Antibody mutations against the putative redox protein FMP46

The target is the putative mitochondrial redox protein FMP46 from Eremothecium, possibly a single domain of it: MSLLRTLQMQPRVITVFAEHANVGAASEILGALKTASGPKCKVQVSTMFPTLEQLIYMSEINRTAVAAQVPRLSELLQKPSFSEEFSSPLAQCTQDGVWRSQGGLWVDWEKRLLGADGQSVHELLGSSTMTID

The starting design is an antibody Fv: VH: QVQLKESGPGLVAPSQSLSITCTVSGFSLTDYAVHWVRQPPGKGLEWLGVISSGGRTYYNSALMSRLSINRDNSKSQVFLKLNSLQTDDTAIYYCARVLNPYVLALLYWGQGTLVTVSA VL: DIQMTQSPASLSASVGETVTITCRASENVYDFLAWYQHKQGKSPQLLVYNAKNLAEGVPSRFSGSGSGTQFSLKINSLQPEDFGSYYCQHDIQYPWTFGGGTKLEIK

Predicted structure:
């Protein structure tokens, strides 16, 4: 992932998983990212549940935050990658009880940072505030 | 067949450093995390730290200033180093492997090696 | 760090009895909790993972239950080979912590 992106000289990607971009946690996260992510980051919103590989990676970063947003996380992690939850619409996942309504997760894939609210964006990305000479 | 085996110094003096080698077989260190756990005499199990399949390390908060975990993937070895030894570092030291990359419970354990820290 | 509190610290029971060991987490660990058996002179043995899943080869008289902050290990029809110490441990986040242990003595 990061090697291919670096060779292509593309910006670092932050993904926000949320049912809707303009309500609840997603709105807070996206607002915080406008000020904290700087011009070198591309912020993408996914209205689809993570793939199994993404979910495993996110859980390695911050299992507590993922478990709070994804009910039955331990069961999902044991399912085959083709199970219907993975890459399915988050609206459906909410109905199926595997996504908390109006919640969201943001992930910086390269820096391995993950959170569930705007405060976590400021705490984790804000710590990289530019130093002035 | 998954196996882990600890090899340590037995007796070490205080203020010195402890080095223990965990030699593994039946799996690649790049596929599974390996953890370290110890049990002081008459006490319970204490988690020390981990090296993940990707090579990241995490440590027990009380020991992190003295503890390091490294590995050599080509030799199938994981190394525990504990500096500035104290007598209360006397314990049986174990290395253990997770069940799989997503279920992190410790399924496979070494037989353990006793390290005594004594003047 | 998350603290794990086990009770009782020790327990005596007769063969054939049913016993229950409890474990409390200081924070929500969901179902990311494991149970281990540790007999003197042997390595720890995984009994239960993710709160309620039996590890391969573990007798069905063992069962785990609970979620969040309250967990139990139940041993039905206790056998002489079940004596030893039992530990709970969460794996929700680093650092991991074990409970203080429960020593099970068979009468």
């Amino acid at each position: 992932m990061s090697l291919l992106r670096t060779l292509q000289m593309q910006p670092r990607v932050i993904t926000v998983f949320a049912e809707h971009a303009n309500v609840g946690a997603a709105s807070e996260i996206l607002g915080a990212l406008k000020t904290a992510s700087g011009p070198k980051c591309k912020v993408q919103v996914s209205t689809m549940f993570p793939t199994l590989e993404q979910l495993i990676y996110m859980s390695e970063i911050n299992r507590t935050a993922v478990a709070a947003q994804v009910p039955r996380l331990s069961e999902l992690l044991q399912k085959p990658s083709f199970s219907e939850e993975f890459s399915s619409p988050l609206a459906q996942c909410t109905q199926d009880g595997v996504w908390r309504s109006q919640g969201g997760l943001w992930v910086d894939w390269e820096k391995r940072l993950l959170g569930a609210d705007g405060q976590s964006v400021h705490e984790l990305l804000g710590s990289s505030t530019m130093t002035i000479d | 067949q998954v196996q882990l085996k600890e090899s340590g110094p037995g007796l070490v003096a205080p203020s010195q450093s402890l080095s223990i080698t965990c030699t593994v077989s039946g799996f690649s260190l790049t596929d599974y995390a390996v953890h370290w756990v110890r049990q002081p005499p008459g006490k319970g199990l204490e988690w020390l730290g981990v090296i993940s399949s990707g090579g990241r390390t995490y440590y027990n908060s009380a020991l992190m200033s003295r503890l390091s975990i490294n590995r050599d993937n080509s030799k199938s070895q994981v190394f525990l180093k504990l500096n500035s030894l104290q007598t209360d570092d006397t314990a049986i030291y174990y290395c253990a492997r997770v069940l799989n990359p997503y279920v992190l419970a410790l399924l496979y354990w070494g037989q353990g090696t006793l390290v005594t820290v004594s003047a | 760090d998350i603290q794990m509190t086990q009770s009782p610290a020790s327990l005596s029971a007769s063969v054939g009895e049913t016993v229950t060991i409890t474990c409390r987490a200081s924070e929500n660990v969901y179902d990311f909790l494991a149970w281990y058996q540790h007999k003197q002179g042997k390595s720890p043995q995984l009994l239960v993972y993710n709160a309620k899943n039996l590890a391969e080869g573990v007798p069905s008289r063992f069962s785990g239950s609970g979620s969040g902050t309250q967990f139990s290990l139940k041993i039905n029809s206790l056998q002489p080979e079940d004596f030893g110490s039992y530990y709970c441990q969460h794996d929700i986040q680093y650092p991991w912590t074990f409970g203080g242990g429960t020593k099970l003595e068979i009468k």

The site is mostly helical, running from Glu53 to Gln78, with Arg112 contributed by a strand. Antibody residues are labelled VH or VL, and unlabelled residues belong to the target. Numbering is sequential along each chain. Every structure and binding effect here is a model's prediction, and none is an experimental finding. Each trial is compared with the working design, the best one up to that point.

Trial 1. What does the framework mutation VL Y49R do? Prediction: It scores far below the starting design. VL Tyr49 only grazes Gln78, yet with arginine there the model cannot place the antibody reliably. So slight a contact does not explain the loss.

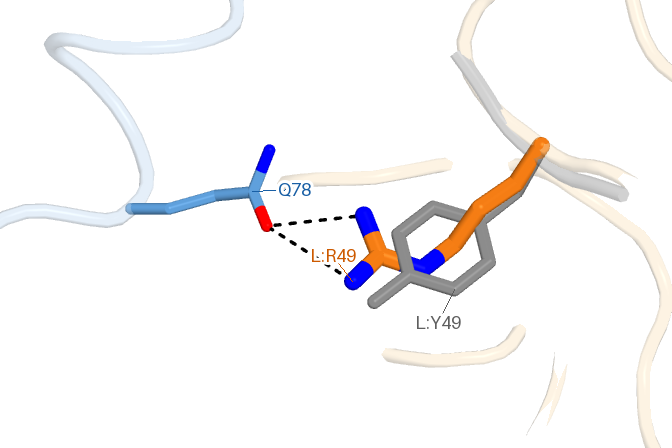
VL Y49R beside Gln78, with the old side chain gray, the new one orange and target residues blue, as in all close-ups. Each close-up shows one of several predicted models, with close polar atoms joined by dashes; a bond that most other predictions lack is treated as absent in the text.

Trial 2. How does VL D31Y, in CDR-L1, fare? Prediction: Predicted affinity decreases sharply. VL Asp31 hydrogen bonds to Ser74, while the variant has no dependable pose. A bulky ring probably cannot reproduce the bond made by a short carboxylate.

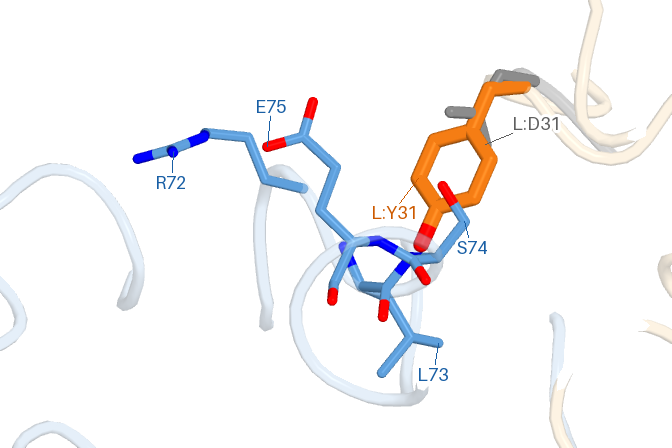
VL D31Y overlaid on the earlier pose, near Arg72, Leu73, Ser74 and Glu75.

Trial 3. What follows from pairing VL Y30L and F32L in CDR-L1? Prediction: The pair comes out far behind in the prediction. VL Tyr30 rests on Ala67 and Ala68, and VL Phe32 lies against Arg63, Leu73 and Ser74. With leucines, the binding mode becomes uncertain. Flat rings may cover this surface better, though neither mutation is isolated.

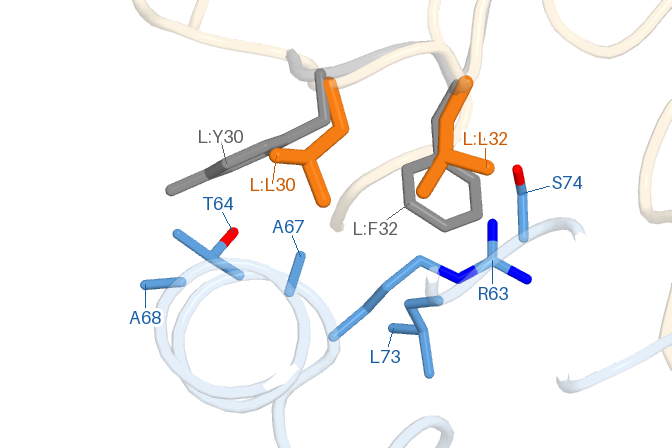
VL Y30L and F32L overlaid on the earlier pose, near Arg63, Thr64, Ala67, Ala68, Leu73 and Ser74.

Trial 4. What is the effect of VH L104D in CDR-H3? Prediction: It is predicted to diminish binding greatly. VH Leu104 packs against Arg63, and aspartate yields no trustworthy complex. Although its charge complements arginine, Arg63 already has a salt bridge with VL Asp91, so nonpolar packing may be worth more here.

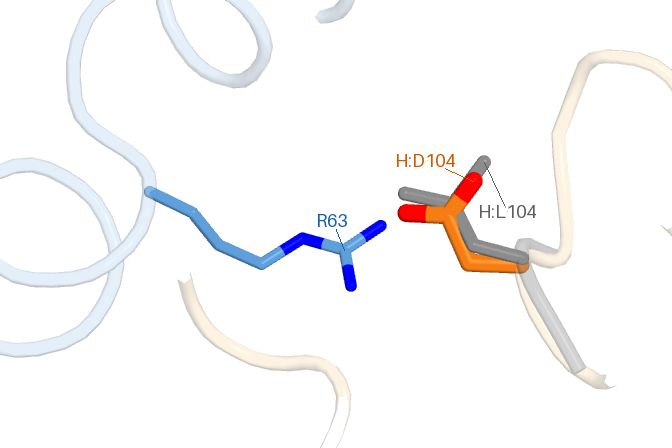
VH L104D overlaid on the earlier pose, beside Arg63.

Trial 5. How does VL Y30R compare? Prediction: Predicted binding is severely reduced. The ring that covers Ala67 and Ala68 is gone, and no convincing pose emerges. Two alanine methyl groups likely offer little to a flexible, charged side chain.

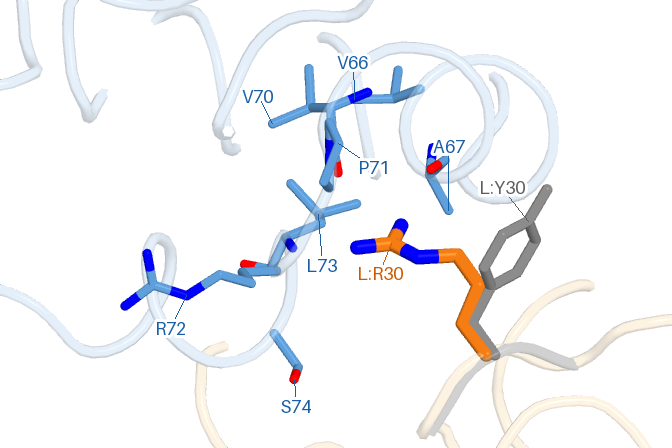
VL Y30R overlaid on the earlier pose, near Val66, Ala67 and Val70 through Ser74.

Trial 6. What happens with VH Y58N, in CDR-H2, plus VL Y30F? Prediction: Predicted affinity increases, and this becomes the working design. VL Phe30 keeps the packing on Ala67 and Ala68, so that contact does not need the tyrosine hydroxyl. VH position 58 makes no stable target contact before or after, while VH Tyr102 gains packing against Gln78. Phenylalanine may suit the nonpolar patch, but the credit cannot be divided between the mutations.

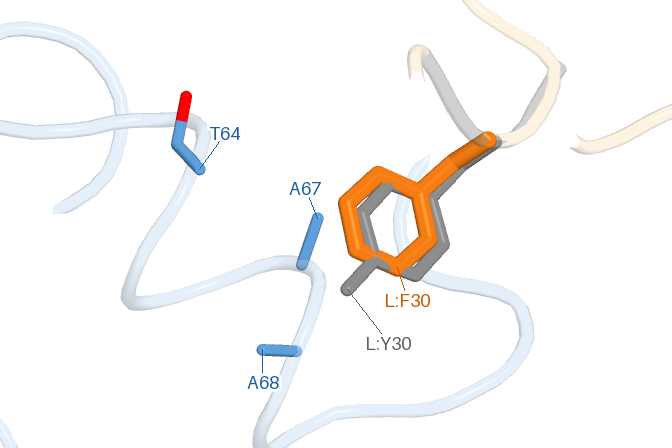
VL Y30F with Thr64, Ala67 and Ala68.

Trial 7. What does VH Y102W do in CDR-H3? Prediction: It is predicted to boost binding and is carried forward. Like tyrosine, VH Trp102 packs against Ile56, Leu77 and Gln78, and its backbone hydrogen bonds to Arg63. It adds a hydrogen bond to the backbone of Leu77, presumably through the indole NH, which may account for the gain.

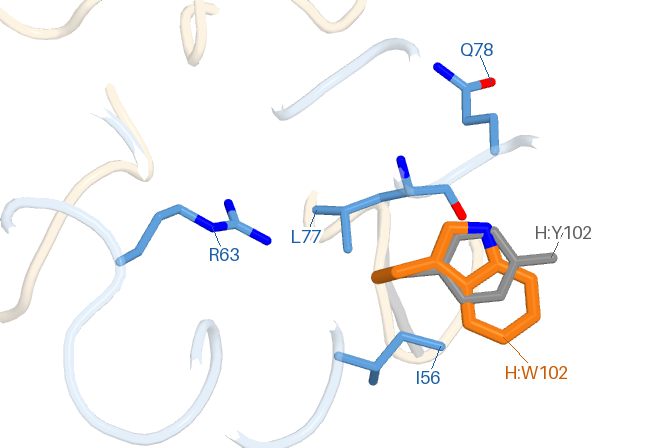
VH Y102W with Ile56, Arg63, Leu77 and Gln78.

Trial 8. How does VL D31H fare? Prediction: It scores far below the working design. The model finds no reliable placement once the aspartate that bonds to Ser74 is replaced. Histidine, like tyrosine, can form hydrogen bonds, so aspartate's small size or negative charge seems to matter.

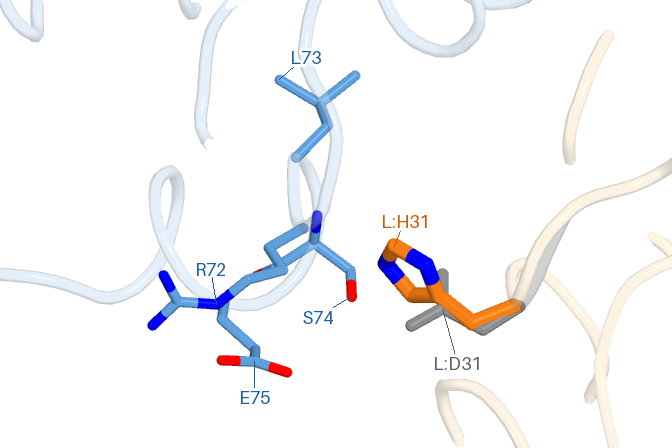
VL D31H overlaid on the earlier pose, near Arg72, Leu73, Ser74 and Glu75.

Trial 9. What comes of combining VH W102L and V103S? Prediction: Predicted binding is reduced. VH Leu102 keeps Ile56, Leu77 and the backbone bond to Arg63, but loses Gln78 and the bond to Leu77. VH Val103 packs on Gln78, whereas serine merely brushes Arg63. Arg63 also loses its packing with VH Leu104 and its salt bridge with VL Asp91. These wider losses may explain the decline, and either mutation could cause them.

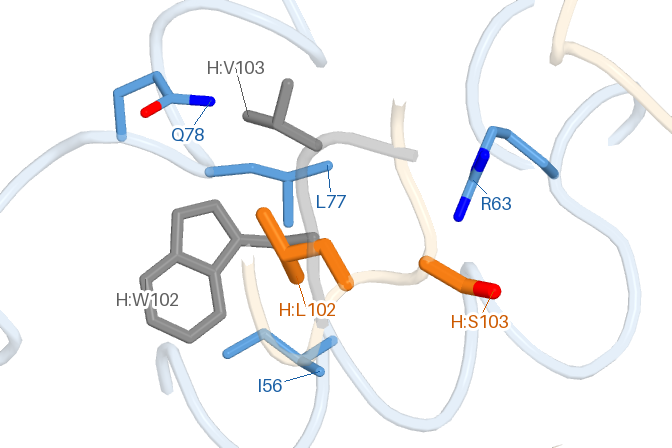
VH W102L and V103S with Ile56, Arg63, Leu77 and Gln78.

Trial 10. What about VL F32S with VL I92K, in CDR-L3? Prediction: Predicted affinity decreases steeply. VL Phe32 and VL Ile92 both pack against Arg63, the latter also against Thr64, and the variant's pose is unresolved. Serine removes a ring and lysine brings positive charge near an arginine, so either could be responsible.

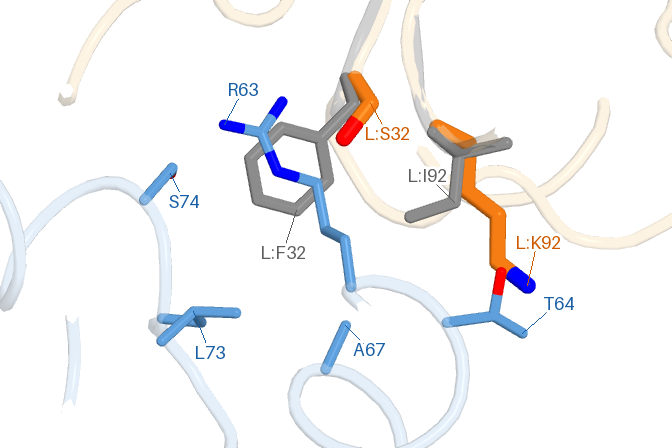
VL F32S and I92K overlaid on the earlier pose, near Arg63, Thr64, Ala67, Leu73 and Ser74.

Trial 11. How do VL F30L and I92L perform together? Prediction: They come out far behind in the prediction. The original side chains cover Ala67, Ala68, Arg63 and Thr64, while the leucines give no credible complex. Both positions stay nonpolar, which suggests that shape matters at one or both.

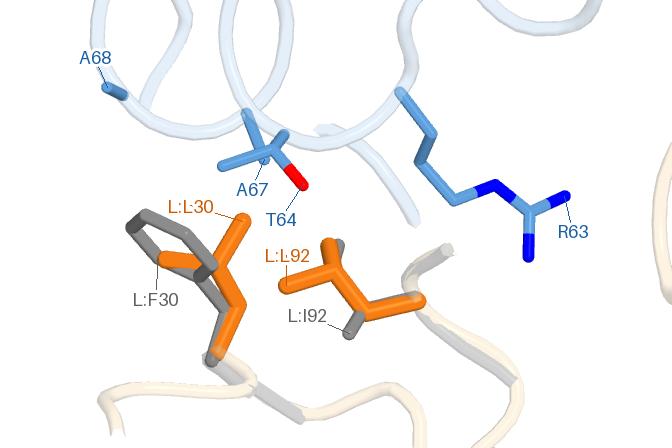
VL F30L and I92L overlaid on the earlier pose, near Arg63, Thr64, Ala67 and Ala68.

Trial 12. What results from VH P101R plus W102V in CDR-H3? Prediction: Predicted binding is improved, and both mutations join the working design. VH Pro101 grazes Glu60, whereas arginine lightly touches Glu53 and Ile56. VH Val102 keeps Ile56, Leu77 and the backbone bond to Arg63, but gives up Gln78 and the bond to Leu77. The contacts do not explain the gain. Attraction to nearby glutamates or a changed loop shape might contribute, but neither mutation is tested alone.

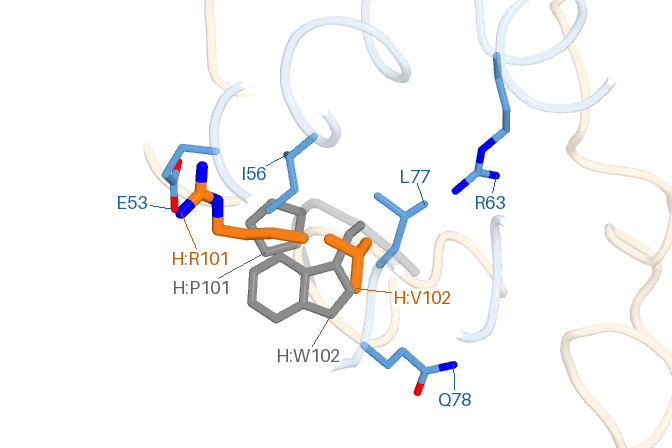
VH P101R and W102V with Glu53, Ile56, Arg63, Leu77 and Gln78.

Trial 13. What do VH L104R and VL F32P do together? Prediction: They are predicted to diminish binding drastically. Both original residues flank Arg63, and without them the antibody's position is doubtful. The new arginine may repel Arg63, while proline removes a ring and may distort CDR-L1.

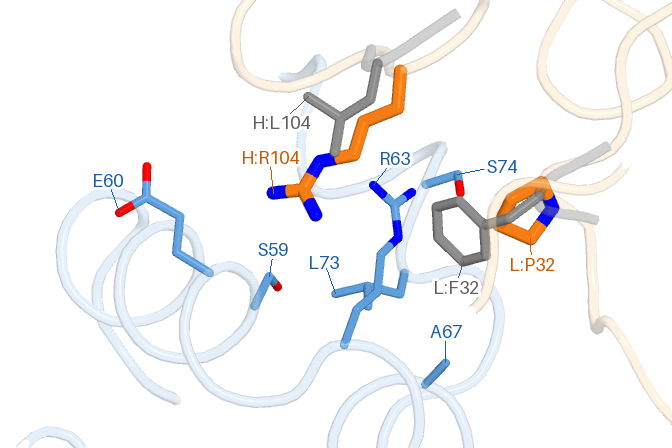
VH L104R and VL F32P with Ser59, Glu60, Arg63, Ala67, Leu73 and Ser74.

Trial 14. How does VL D91P, in CDR-L3, compare? Prediction: It scores far below the working design. VL Asp91 holds Arg63 through both a salt bridge and a backbone hydrogen bond, and the variant lacks a dependable pose. Proline removes the charge and restricts the backbone, plausibly disrupting both interactions.

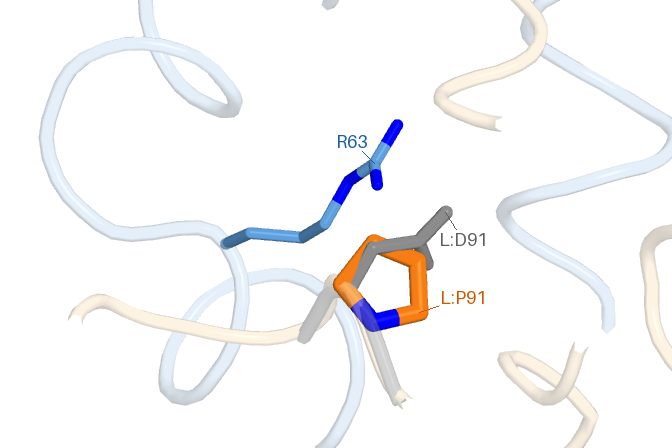
VL D91P overlaid on the earlier pose, beside Arg63.

Trial 15. What is the effect of VL I92Q? Prediction: Predicted affinity decreases greatly. Glutamine forms a hydrogen bond to Thr64 but loses isoleucine's packing against Arg63 and Thr64. The new polar contact appears to be a poor exchange for a close nonpolar fit.

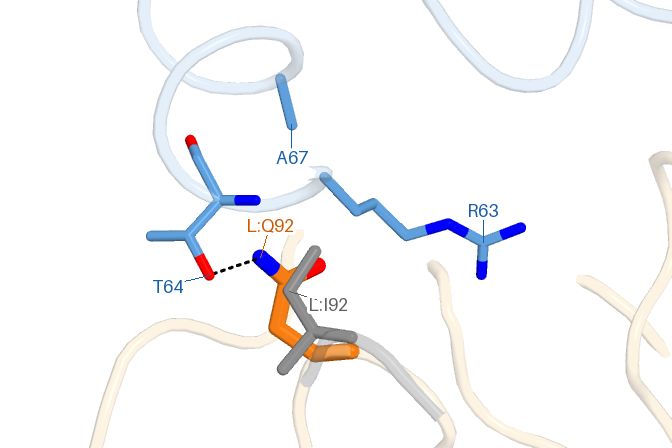
VL I92Q with Arg63, Thr64 and Ala67.

Trial 16. What happens with VH R56H, in CDR-H2, plus VL F32I? Prediction: Predicted binding is heavily reduced. VH Arg56 packs on Arg112 despite their like charges, whereas histidine hardly reaches it. VL Ile32 keeps Arg63 but loses Leu73 and Ser74, and VL Asp91 loses both bonds to Arg63. Any relief from repulsion seems outweighed, though the two mutations cannot be judged separately.

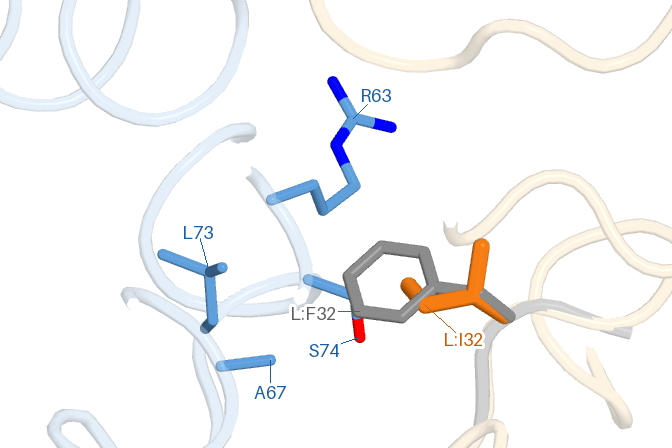
VL F32I with Arg63, Ala67, Leu73 and Ser74.

The best design overall comes from trial 12 and carries VH Y58N, P101R and Y102V with VL Y30F. It has a confidently modelled interface and scores far above the start in predicted binding.

Its sequence is: VH: QVQLKESGPGLVAPSQSLSITCTVSGFSLTDYAVHWVRQPPGKGLEWLGVISSGGRTNYNSALMSRLSINRDNSKSQVFLKLNSLQTDDTAIYYCARVLNRVVLALLYWGQGTLVTVSA VL: DIQMTQSPASLSASVGETVTITCRASENVFDFLAWYQHKQGKSPQLLVYNAKNLAEGVPSRFSGSGSGTQFSLKINSLQPEDFGSYYCQHDIQYPWTFGGGTKLEIK

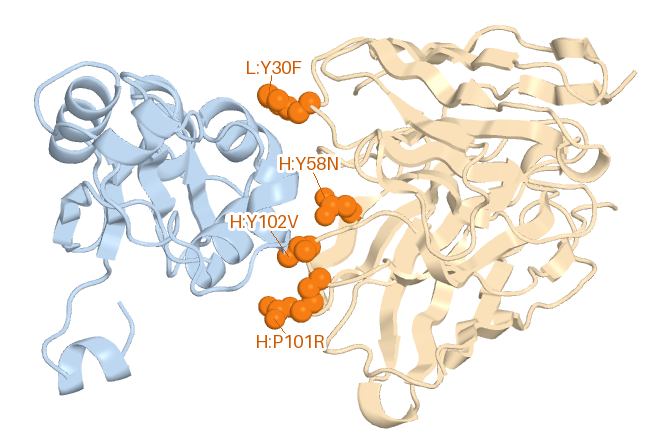
The final complex, with the target pale blue, the antibody pale orange and side chains that differ from the start as orange spheres.

The predictions favor a binder built around Arg63, with VL Asp91 supplying a salt bridge and VL Phe32, VL Ile92 and VH Leu104 supplying nonpolar packing. They also favor an aromatic ring at VL position 30 over Ala67 and Ala68, and aspartate at VL position 31 for Ser74. VH position 102 covers Ile56 and Leu77 with nonpolar side chains of varied size, doing best as valine alongside VH Arg101. VH Val103 against Gln78, VL Asn50 against Ser74, VL Gln93 bonded to Thr64 and VH Arg56 against Arg112 complete the interface, though none is tested alone.

The predictions argue against charged or polar replacements for the packing around Arg63, rings at VL position 31, proline at VL position 91, and arginine at VL positions 30 or 49. Every variant lacking VL Phe32 also falls far behind, although each carries a second mutation.